Tuning a minibinder against a ComEC/Rec2 competence protein

The target is a ComEC/Rec2 family competence protein from Bordetella pertussis, possibly a single domain of it: ISRLNLDEYNLLTVHSYWTLTALDVGQGGAVVLETARHVLLFDTGPRHGDASDAGERVIAPFLWARGYRHIDTLVVSHADLDHTGGLRSVLAALPVGQAYASFDLAAWLARQARVRPDGWRAAPRMPPATRGCEAGVQWRVDGVRLRFVAT

The starting design is a 67-residue minibinder: DDDDDDDDDILIEIERVDEDGDETTFRARISGSQINAEKLDDNPDVEPEVQTNPDGSSTLRVYRDDD

Predicted structure:
């Protein structure tokens, strides 16, 4: 039960510039940046099993519960399964405006459709714009600048 | 200094410059669902807050103590 609904909660946080949420997805991580007008998702966590992953179990529910119906920016830092495990599910669950990946996202999606045909009812939507992701890349969303420093 | 398993952490610098030219900069180290934040500027009007949520996630919130 909530004594503060989402509208009242938003009013209480009207002075916030941005929030950054590290989701509990296990290995690899998944981080959401929220600003007044933008949602950015960094990485998509791991698989949780043959037909389950962090995208469908954690990431999409988190975004839906906060009222989001799309992701403005998606960043996938590595092709490893701990970072891409939820990627297909995220792309199936929510449209993405702009994607950044350190690998060829379109080729990756085509390969996933061949290697993992099970378990998916909805097809992932290819983002209309994709770009490479390299060391030192900066993102500016709604007046907030993000930069990866090291890993 | 060699901390254990720093290689798995996500290190992000977050910068915002408001309309008055005031800058706030944070370095966030994200380890799994935990966030450790360090303020890198001396802007006294902006405070970070890190909270652990009931679902196990952590949220770094930045807000301004103003009118």
């Amino acid at each position: 039960i909530s004594r503060l609904n989402l509208d009242e909660y938003n009013l209480l946080t009207v002075h916030s510039y941005w929030t950054l949420t590290a989701l509990d997805v296990g290995q690899g991580g998944a981080v959401v940046l929220e600003t007044a007008r933008h949602v950015l998702l960094f990485d998509t966590g791991p698989r949780h099993g043959d037909a389950s992953d962090a995208g469908e179990r954690v990431i999409a529910p988190f975004l839906w519960a906060r009222g989001y119906r799309h992701i403005d920016t998606l960043v996938v830092s590595h092709a490893d399964l701990d970072h891409t495990g939820g990627l297909r599910s995220v792309l199936a669950a929510l449209p993405v405006g702009q994607a950044y990946a350190s690998f060829d996202l379109a080729a990756w999606l085509a390969r996933q459709a061949r290697v993992r045909p099970d378990g998916w009812r909805a097809a992932p939507r290819m983002p209309p714009a994709t770009r490479g992701c390299e060391a030192g890349v900066q993102w500016r969303v709604d007046g907030v600048r993000l930069r990866f420093v090291a890993t | 200094d060699d901390d254990d398993d720093d290689d798995d952490d996500i290190l992000i610098e977050i910068e915002r410059v408001d309309e008055d030219g005031d800058e706030t900069t944070f370095r966030a180290r994200i380890s799994g669902s935990q966030i450790n934040a360090e303020k890198l500027d001396d802007n006294p009007d902006v405070e970070p807050e890190v909270q652990t949520n009931p679902d196990g996630s952590s949220t770094l919130r930045v807000y301004r103590d103003d009118d």

The site consists mainly of two stretches of target strand, around Y17 to A22 and V144 to F148, with V31, F42 and neighboring loops. The binder's first strand pairs with the second stretch through backbone hydrogen bonds, while its fifth strand pairs with the first. Binding was never measured, so every structure and effect described here comes from a prediction model. Mutations are always in the binder, and each round is built on, and compared with, the best design so far.

What happens with E15D, R16E and G32L? Predicted binding is essentially unchanged. The shorter D15 keeps the backbone hydrogen bond and salt bridge to the target's R145. Also on the first strand, E16 gives up arginine's packing against target Y17 and V144 for a hydrogen bond to W18, while L32, in a loop, reaches target G26 and Q27. The exchange brings no net gain, and the starting design stays.

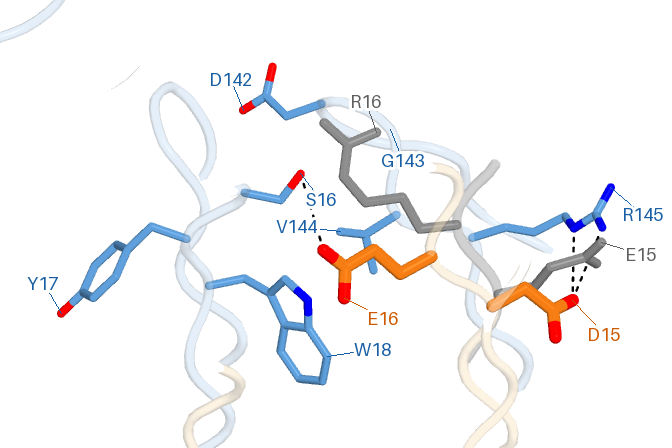
R16E and E15D near target Y17, W18, V144 and R145, with old side chains in gray, new ones in orange and target residues in blue. Here and below, any dashes link polar atoms that lie close in one sampled model; the discussion ignores those that don't recur across predictions.

How do D9S and R64L fare? The calculation has no real preference. Loop position 9 only grazes the target's T151 either way. On the fifth strand, L64 trades arginine's contact with target Y17 for packing against S16 and W18 and a backbone hydrogen bond to S16. Neither mutation is kept.

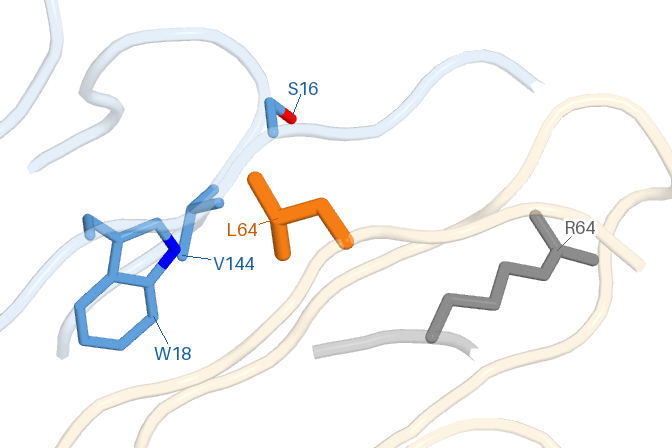
R64L beside target S16, W18 and V144, with the old binder overlaid on the new pose.

What about E15D with S58I and L60F? Predicted affinity is much lower. D15 forms salt bridges to both R145 and R147 of the target, and it did no evident harm earlier, so suspicion falls on the fifth strand. Positions 58 and 60 keep their backbone bonds to target A22 and L20, but F60 rests on L20 instead of W18, and the binder's I12 loses target F148. The larger side chains may crowd the interface, though their effects cannot be separated.

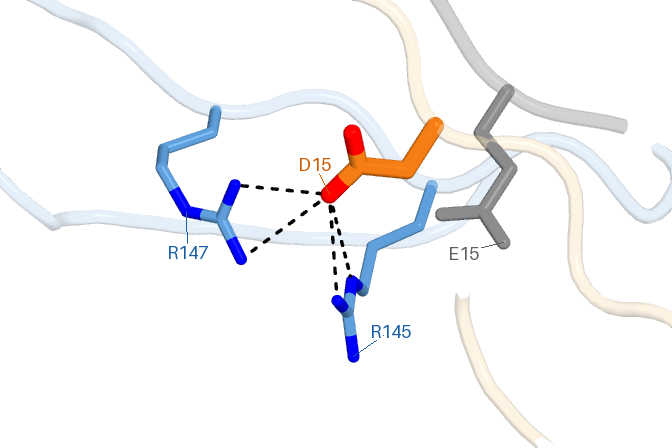
E15D with the target's R145 and R147.

What comes of L11M and S57L? The pair is strongly disfavored by the calculation. M11 keeps its hold on target V149 and adds T151. S57 touched just L23 on the target, whereas L57 also reaches T21, D24 and F62. Meanwhile the binder's T59 loses its hydrogen bond to target T21, perhaps because the leucine disturbs the strand pairing. Extra contacts need not mean a better fit.

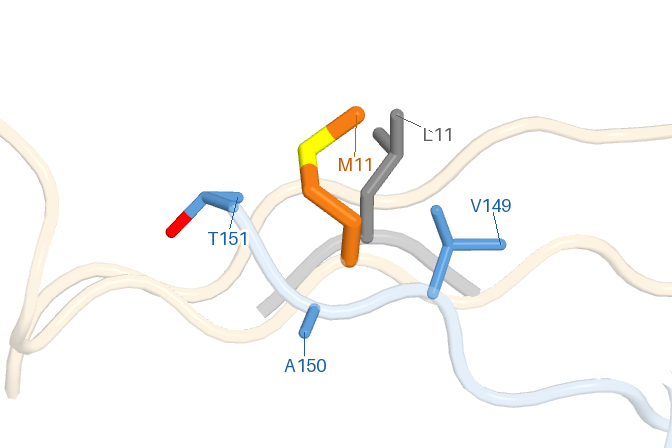
L11M next to target V149, A150 and T151.

Do D9A, R64H and D66L make a difference? Predicted binding stays about level. A9 skims target T151 as the aspartate did, and loop position 66 has no lasting target contact before or after. H64 leaves target Y17 and bonds to the backbone of S16, as leucine did, suggesting that position 64 has no special need for arginine.

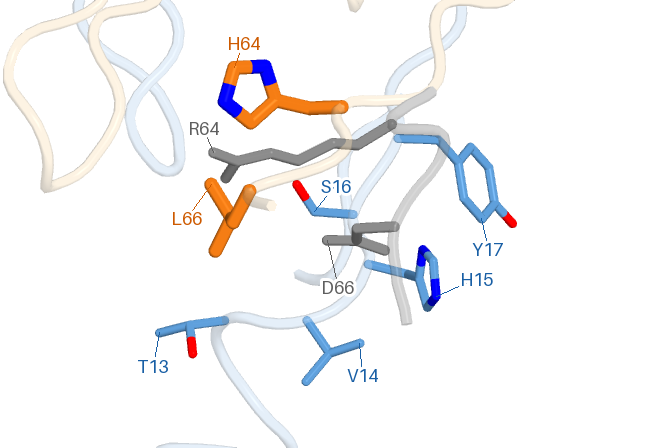
R64H and D66L near the target stretch from T13 to Y17.

How does E15D do alongside Y63R? Predicted affinity hardly moves. D15 again preserves the salt bridge to the target's R145. On the fifth strand, Y63 only brushed target S16 and Y17, and R63 brushes Y17, so there is little to gain or lose.

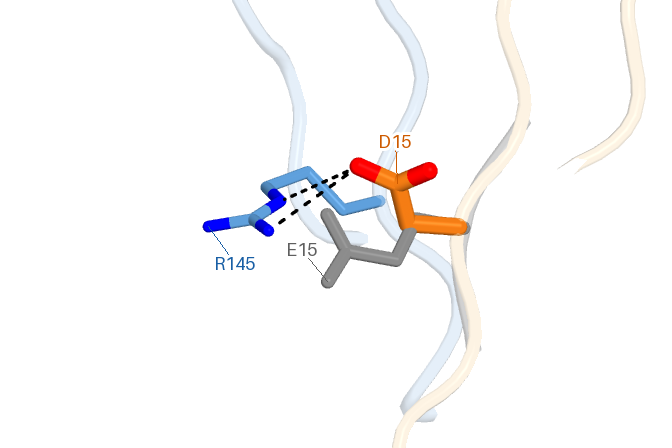
E15D with the target's R145.

What do L11V and I12M do to the first strand? Predicted binding is improved, and this becomes the best design so far. V11 retains leucine's contacts with target V149 and adds a backbone hydrogen bond to A150. Where I12 leaned on target F148, M12 reaches V31, F42 and L146. Valine suits a strand, and flexible methionine can adapt to a hydrophobic patch, so either could be responsible.

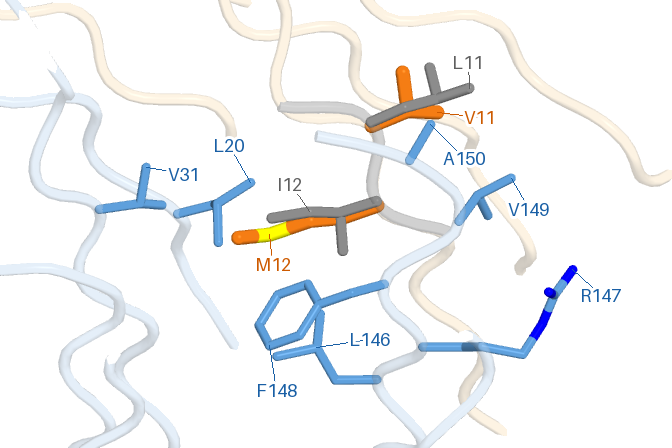
I12M and L11V among target residues including V31, L146, F148, V149 and A150.

What is the effect of R16W with L60E? Predicted binding is reduced, and the pair is dropped. W16 packs against target S16, W18 and V144 in place of arginine's Y17 and V144, and the binder's V17 gains a backbone bond to target G143. E60 keeps its backbone bond to target L20 but no longer packs against it, and M12 loses target F42. A carboxylate beside hydrophobic W18 and L20 is a plausible cost, since burying a charge means stripping away its water.

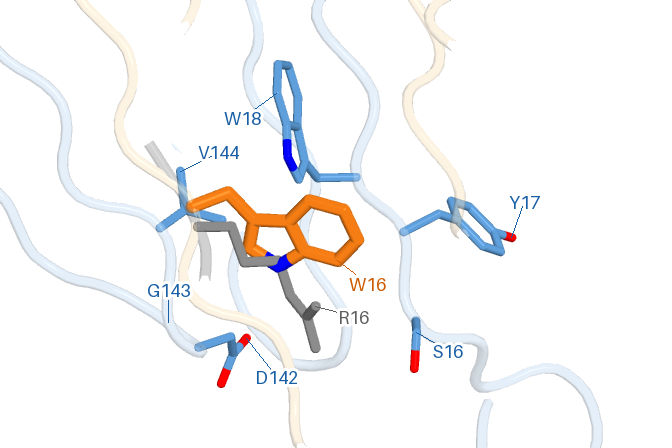
R16W near target S16, Y17, W18 and V144.

And R16F with L60S at the same positions? The calculation rates this about even with the best design so far. F16 keeps target Y17 and V144 and adds W18. S60 holds the backbone bond to target L20 but gives up leucine's packing on W18 and L20. A gain may be offsetting a loss, or a small neutral residue may simply be tolerated at 60.

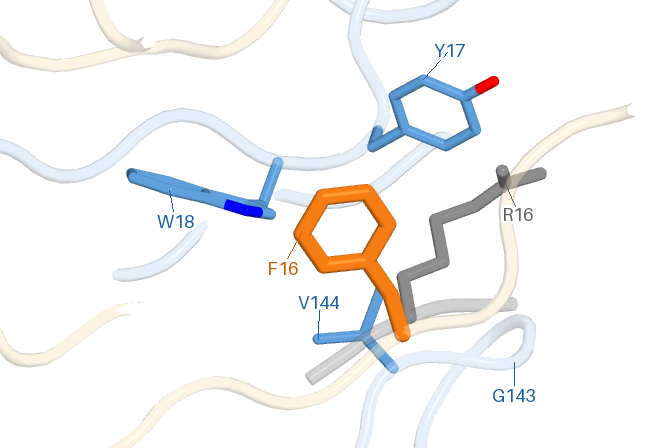
R16F beside target Y17, W18, G143 and V144.

What follows from I35L and L60P? Predicted affinity falls sharply, and the binder shifts on the target. L35, on the third strand, adds target L12 and L20 to its contact with A22, but P60 has no stable contact at all. Proline lacks the amide hydrogen used in strand pairing, which probably explains the lost bond to target L20. The binder's S57, S58 and T59 also lose their links to L23, A22 and T21, respectively.

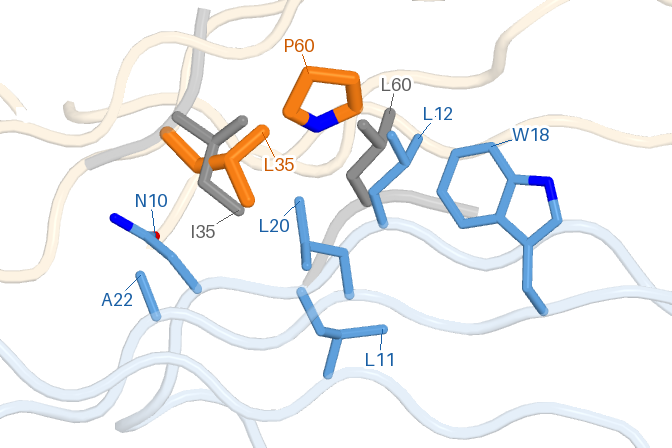
I35L and L60P with target residues including L12, W18, L20 and A22.

How do M12F, R16W and E19P work together? Predicted affinity is higher, and all three carry forward. F12 lets go of target V31, keeps F42 and L146, and picks up F148, placing an aromatic ring against a largely aromatic patch. W16 again meets target S16, W18 and V144, with the binder's V17 bonding to the backbone of G143. In the loop, E19 made no lasting contact and P19 just grazes target H15. No single mutation can be credited, but W16 clearly fits in a favored design, which points toward L60E as the earlier liability.

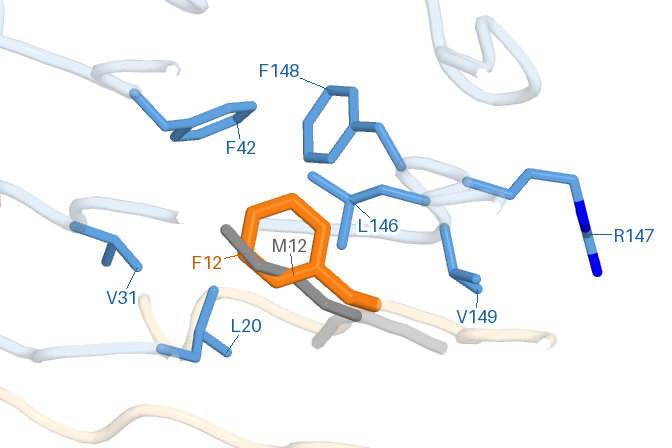
M12F among target residues including V31, F42, L146 and F148.

What about I10L and E13V? Predicted binding is about the same, so neither is kept. L10 adds target F148 to the existing contact with F42. V13 gives up glutamate's salt bridge to target R147 but packs against it, retaining the backbone bond and the contact with V149. That salt bridge seems replaceable.

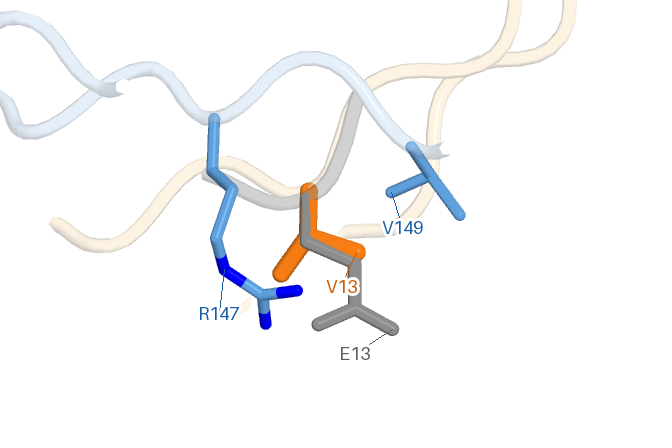
E13V with the target's R147 and V149.

Where do I35S and V62I lead? Predicted binding is greatly reduced, and the binder moves out of its previous position. S35 touches target D24 instead of A22, while I62 keeps valine's backbone bond and packing with target W18. The first strand loses its contacts with target V149 from E13, S16 from W16 and G143 from V17. Removing a hydrophobic side chain at 35 may unsettle the binder, though extra bulk at 62 could also contribute.

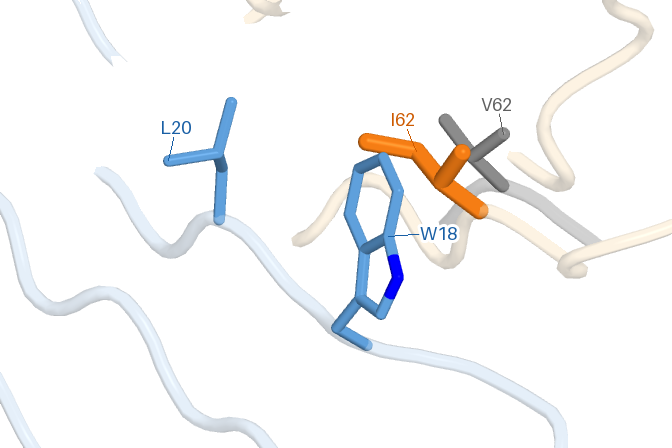
V62I beside target W18 and L20.

Do E15S and V17L matter? Neither favored nor disfavored by the calculation, they are left behind. S15 replaces the salt bridge to target R145 with a hydrogen bond, and L17 bonds to the backbone of target G143 as valine did. The backbone pairing survives at both positions, which may count for more than the charge.

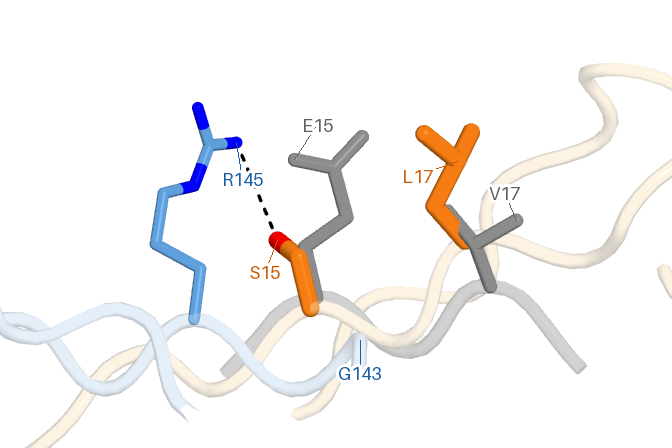
E15S and V17L with the target's G143 and R145.

What happens with E13R and A28V? The pair is favored by the calculation and joins the best design so far. R13 keeps the backbone bond to target R147 but loses the salt bridge and the packing against V149. On the second strand, V28 only brushes target L20, as alanine did. These contacts do not explain the gain. Valine may steady the binder's sheet, but that is conjecture.

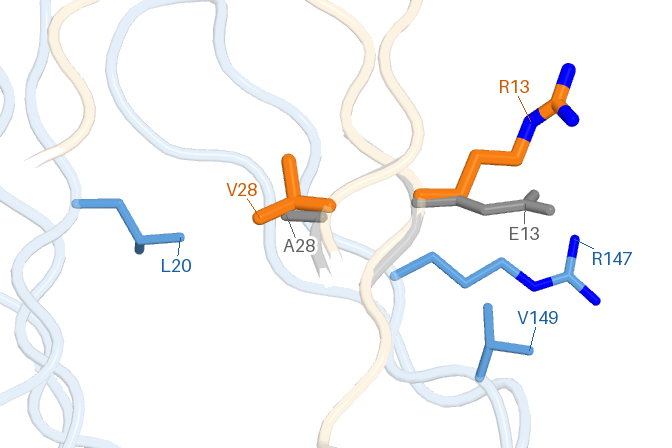
E13R and A28V near target L20, R147 and V149.

How does the design respond to I10Q and Y63R? Predicted affinity is effectively unchanged. Q10 keeps isoleucine's contact with target F42, adds F148 and forms a hydrogen bond to D43, so a polar side chain can be accommodated here. R63 lies against target Y17, as the tyrosine now does. Neither mutation carries forward.

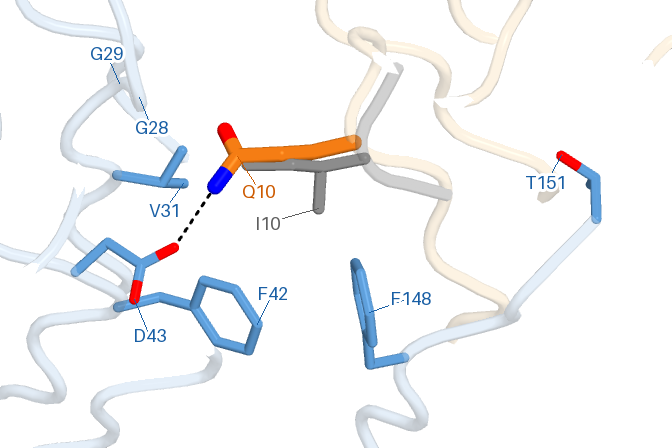
I10Q among target residues including F42, D43 and F148.

What do F12M and R64P bring? Predicted affinity is far lower. M12 touches target L20 and F148 but loses the ring's contacts with F42 and L146. P64 packs against target S16 but loses the backbone bond that R64 makes to it in the best design so far, and the binder's W16 loses its S16 contact too. Methionine at 12 was part of an earlier gain, so the proline is a natural suspect, although giving up phenylalanine may add to the cost.

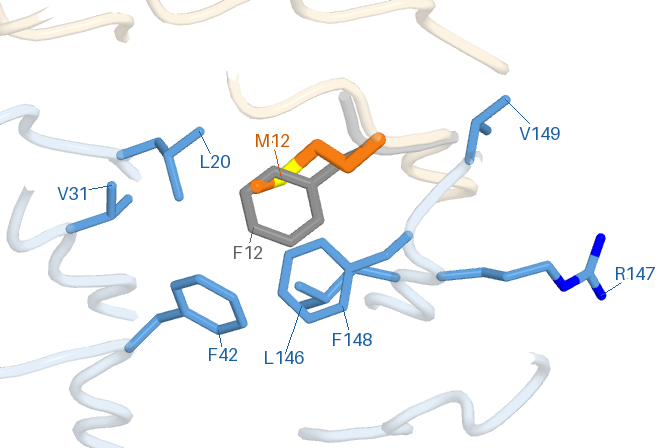
F12M among target residues including L20, F42, L146 and F148.

Is anything altered by E15Q and D55N? The calculation sees little difference. Q15 turns the salt bridge with target R145 into a hydrogen bond and keeps the backbone bond. Loop position 55 stays at the fringe of target D24. As with serine, a neutral polar residue seems sufficient at 15.

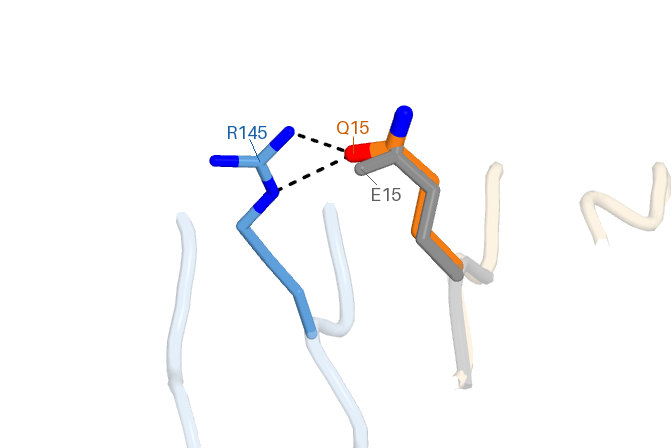
E15Q with the target's R145.

What is the result of V46I, Y63R and R64P? Predicted binding is reduced. Position 46, on the fourth strand, has no lasting target contact in either form, and R63 merely skims target Y17, where tyrosine packed. P64 touches Y17 but again lacks the backbone bond to target S16, and the binder's W16 and R61 lose S16 and Y17, respectively. Since Y63R was tolerated twice, proline is the likeliest cause.

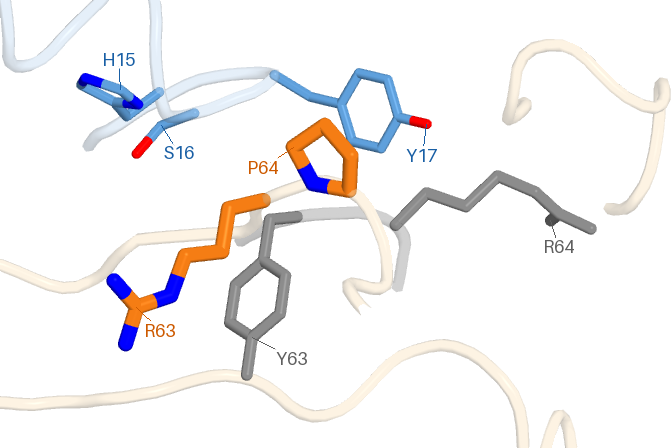
Y63R and R64P beside target H15, S16 and Y17.

The best design overall is the one reached with E13R and A28V. It differs from the start by L11V, I12F, E13R, R16W, E19P and A28V, is favored over it by a wide margin, and has a confidently predicted interface.

Its sequence is: DDDDDDDDDIVFRIEWVDPDGDETTFRVRISGSQINAEKLDDNPDVEPEVQTNPDGSSTLRVYRDDD

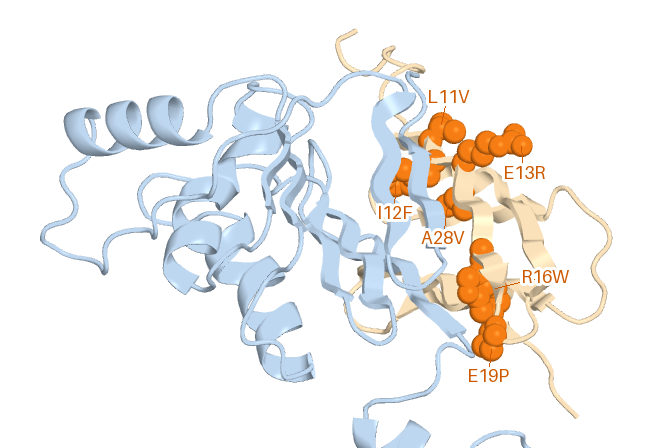
The whole final complex, with the target in pale blue, the binder in pale orange and the side chains that differ from the start as orange spheres.

What the predictions favor for this target is, above all, backbone pairing along both stretches. Binder positions 11, 13, 15 and 17 bond to target V149, R147, R145 and G143, while 58, 60, 62 and 64 bond to A22, L20, W18 and S16. Every design with proline at 60 or 64 was disfavored, although proline fits in the loop at 19.

Around that pairing, the predictions favor hydrophobic side chains: phenylalanine at binder position 12 against target F42, L146 and F148, tryptophan at 16 against W18 and V144, and leucine at 60 against W18 and L20. The binder's I14 and F26 also lie on target W18, though neither was varied. Valines at 11 and 28 both arrived with gains. Salt bridges to the target's R145 and R147 appear optional, and binder positions 10 and 63 accept quite different side chains.

The mutations to be wary of are bulky replacements at binder positions 57, 58 and 60, an acid at 60, and departures from I35 and V62. Each was tried only alongside other mutations, but each appeared only in designs with lower predicted affinity.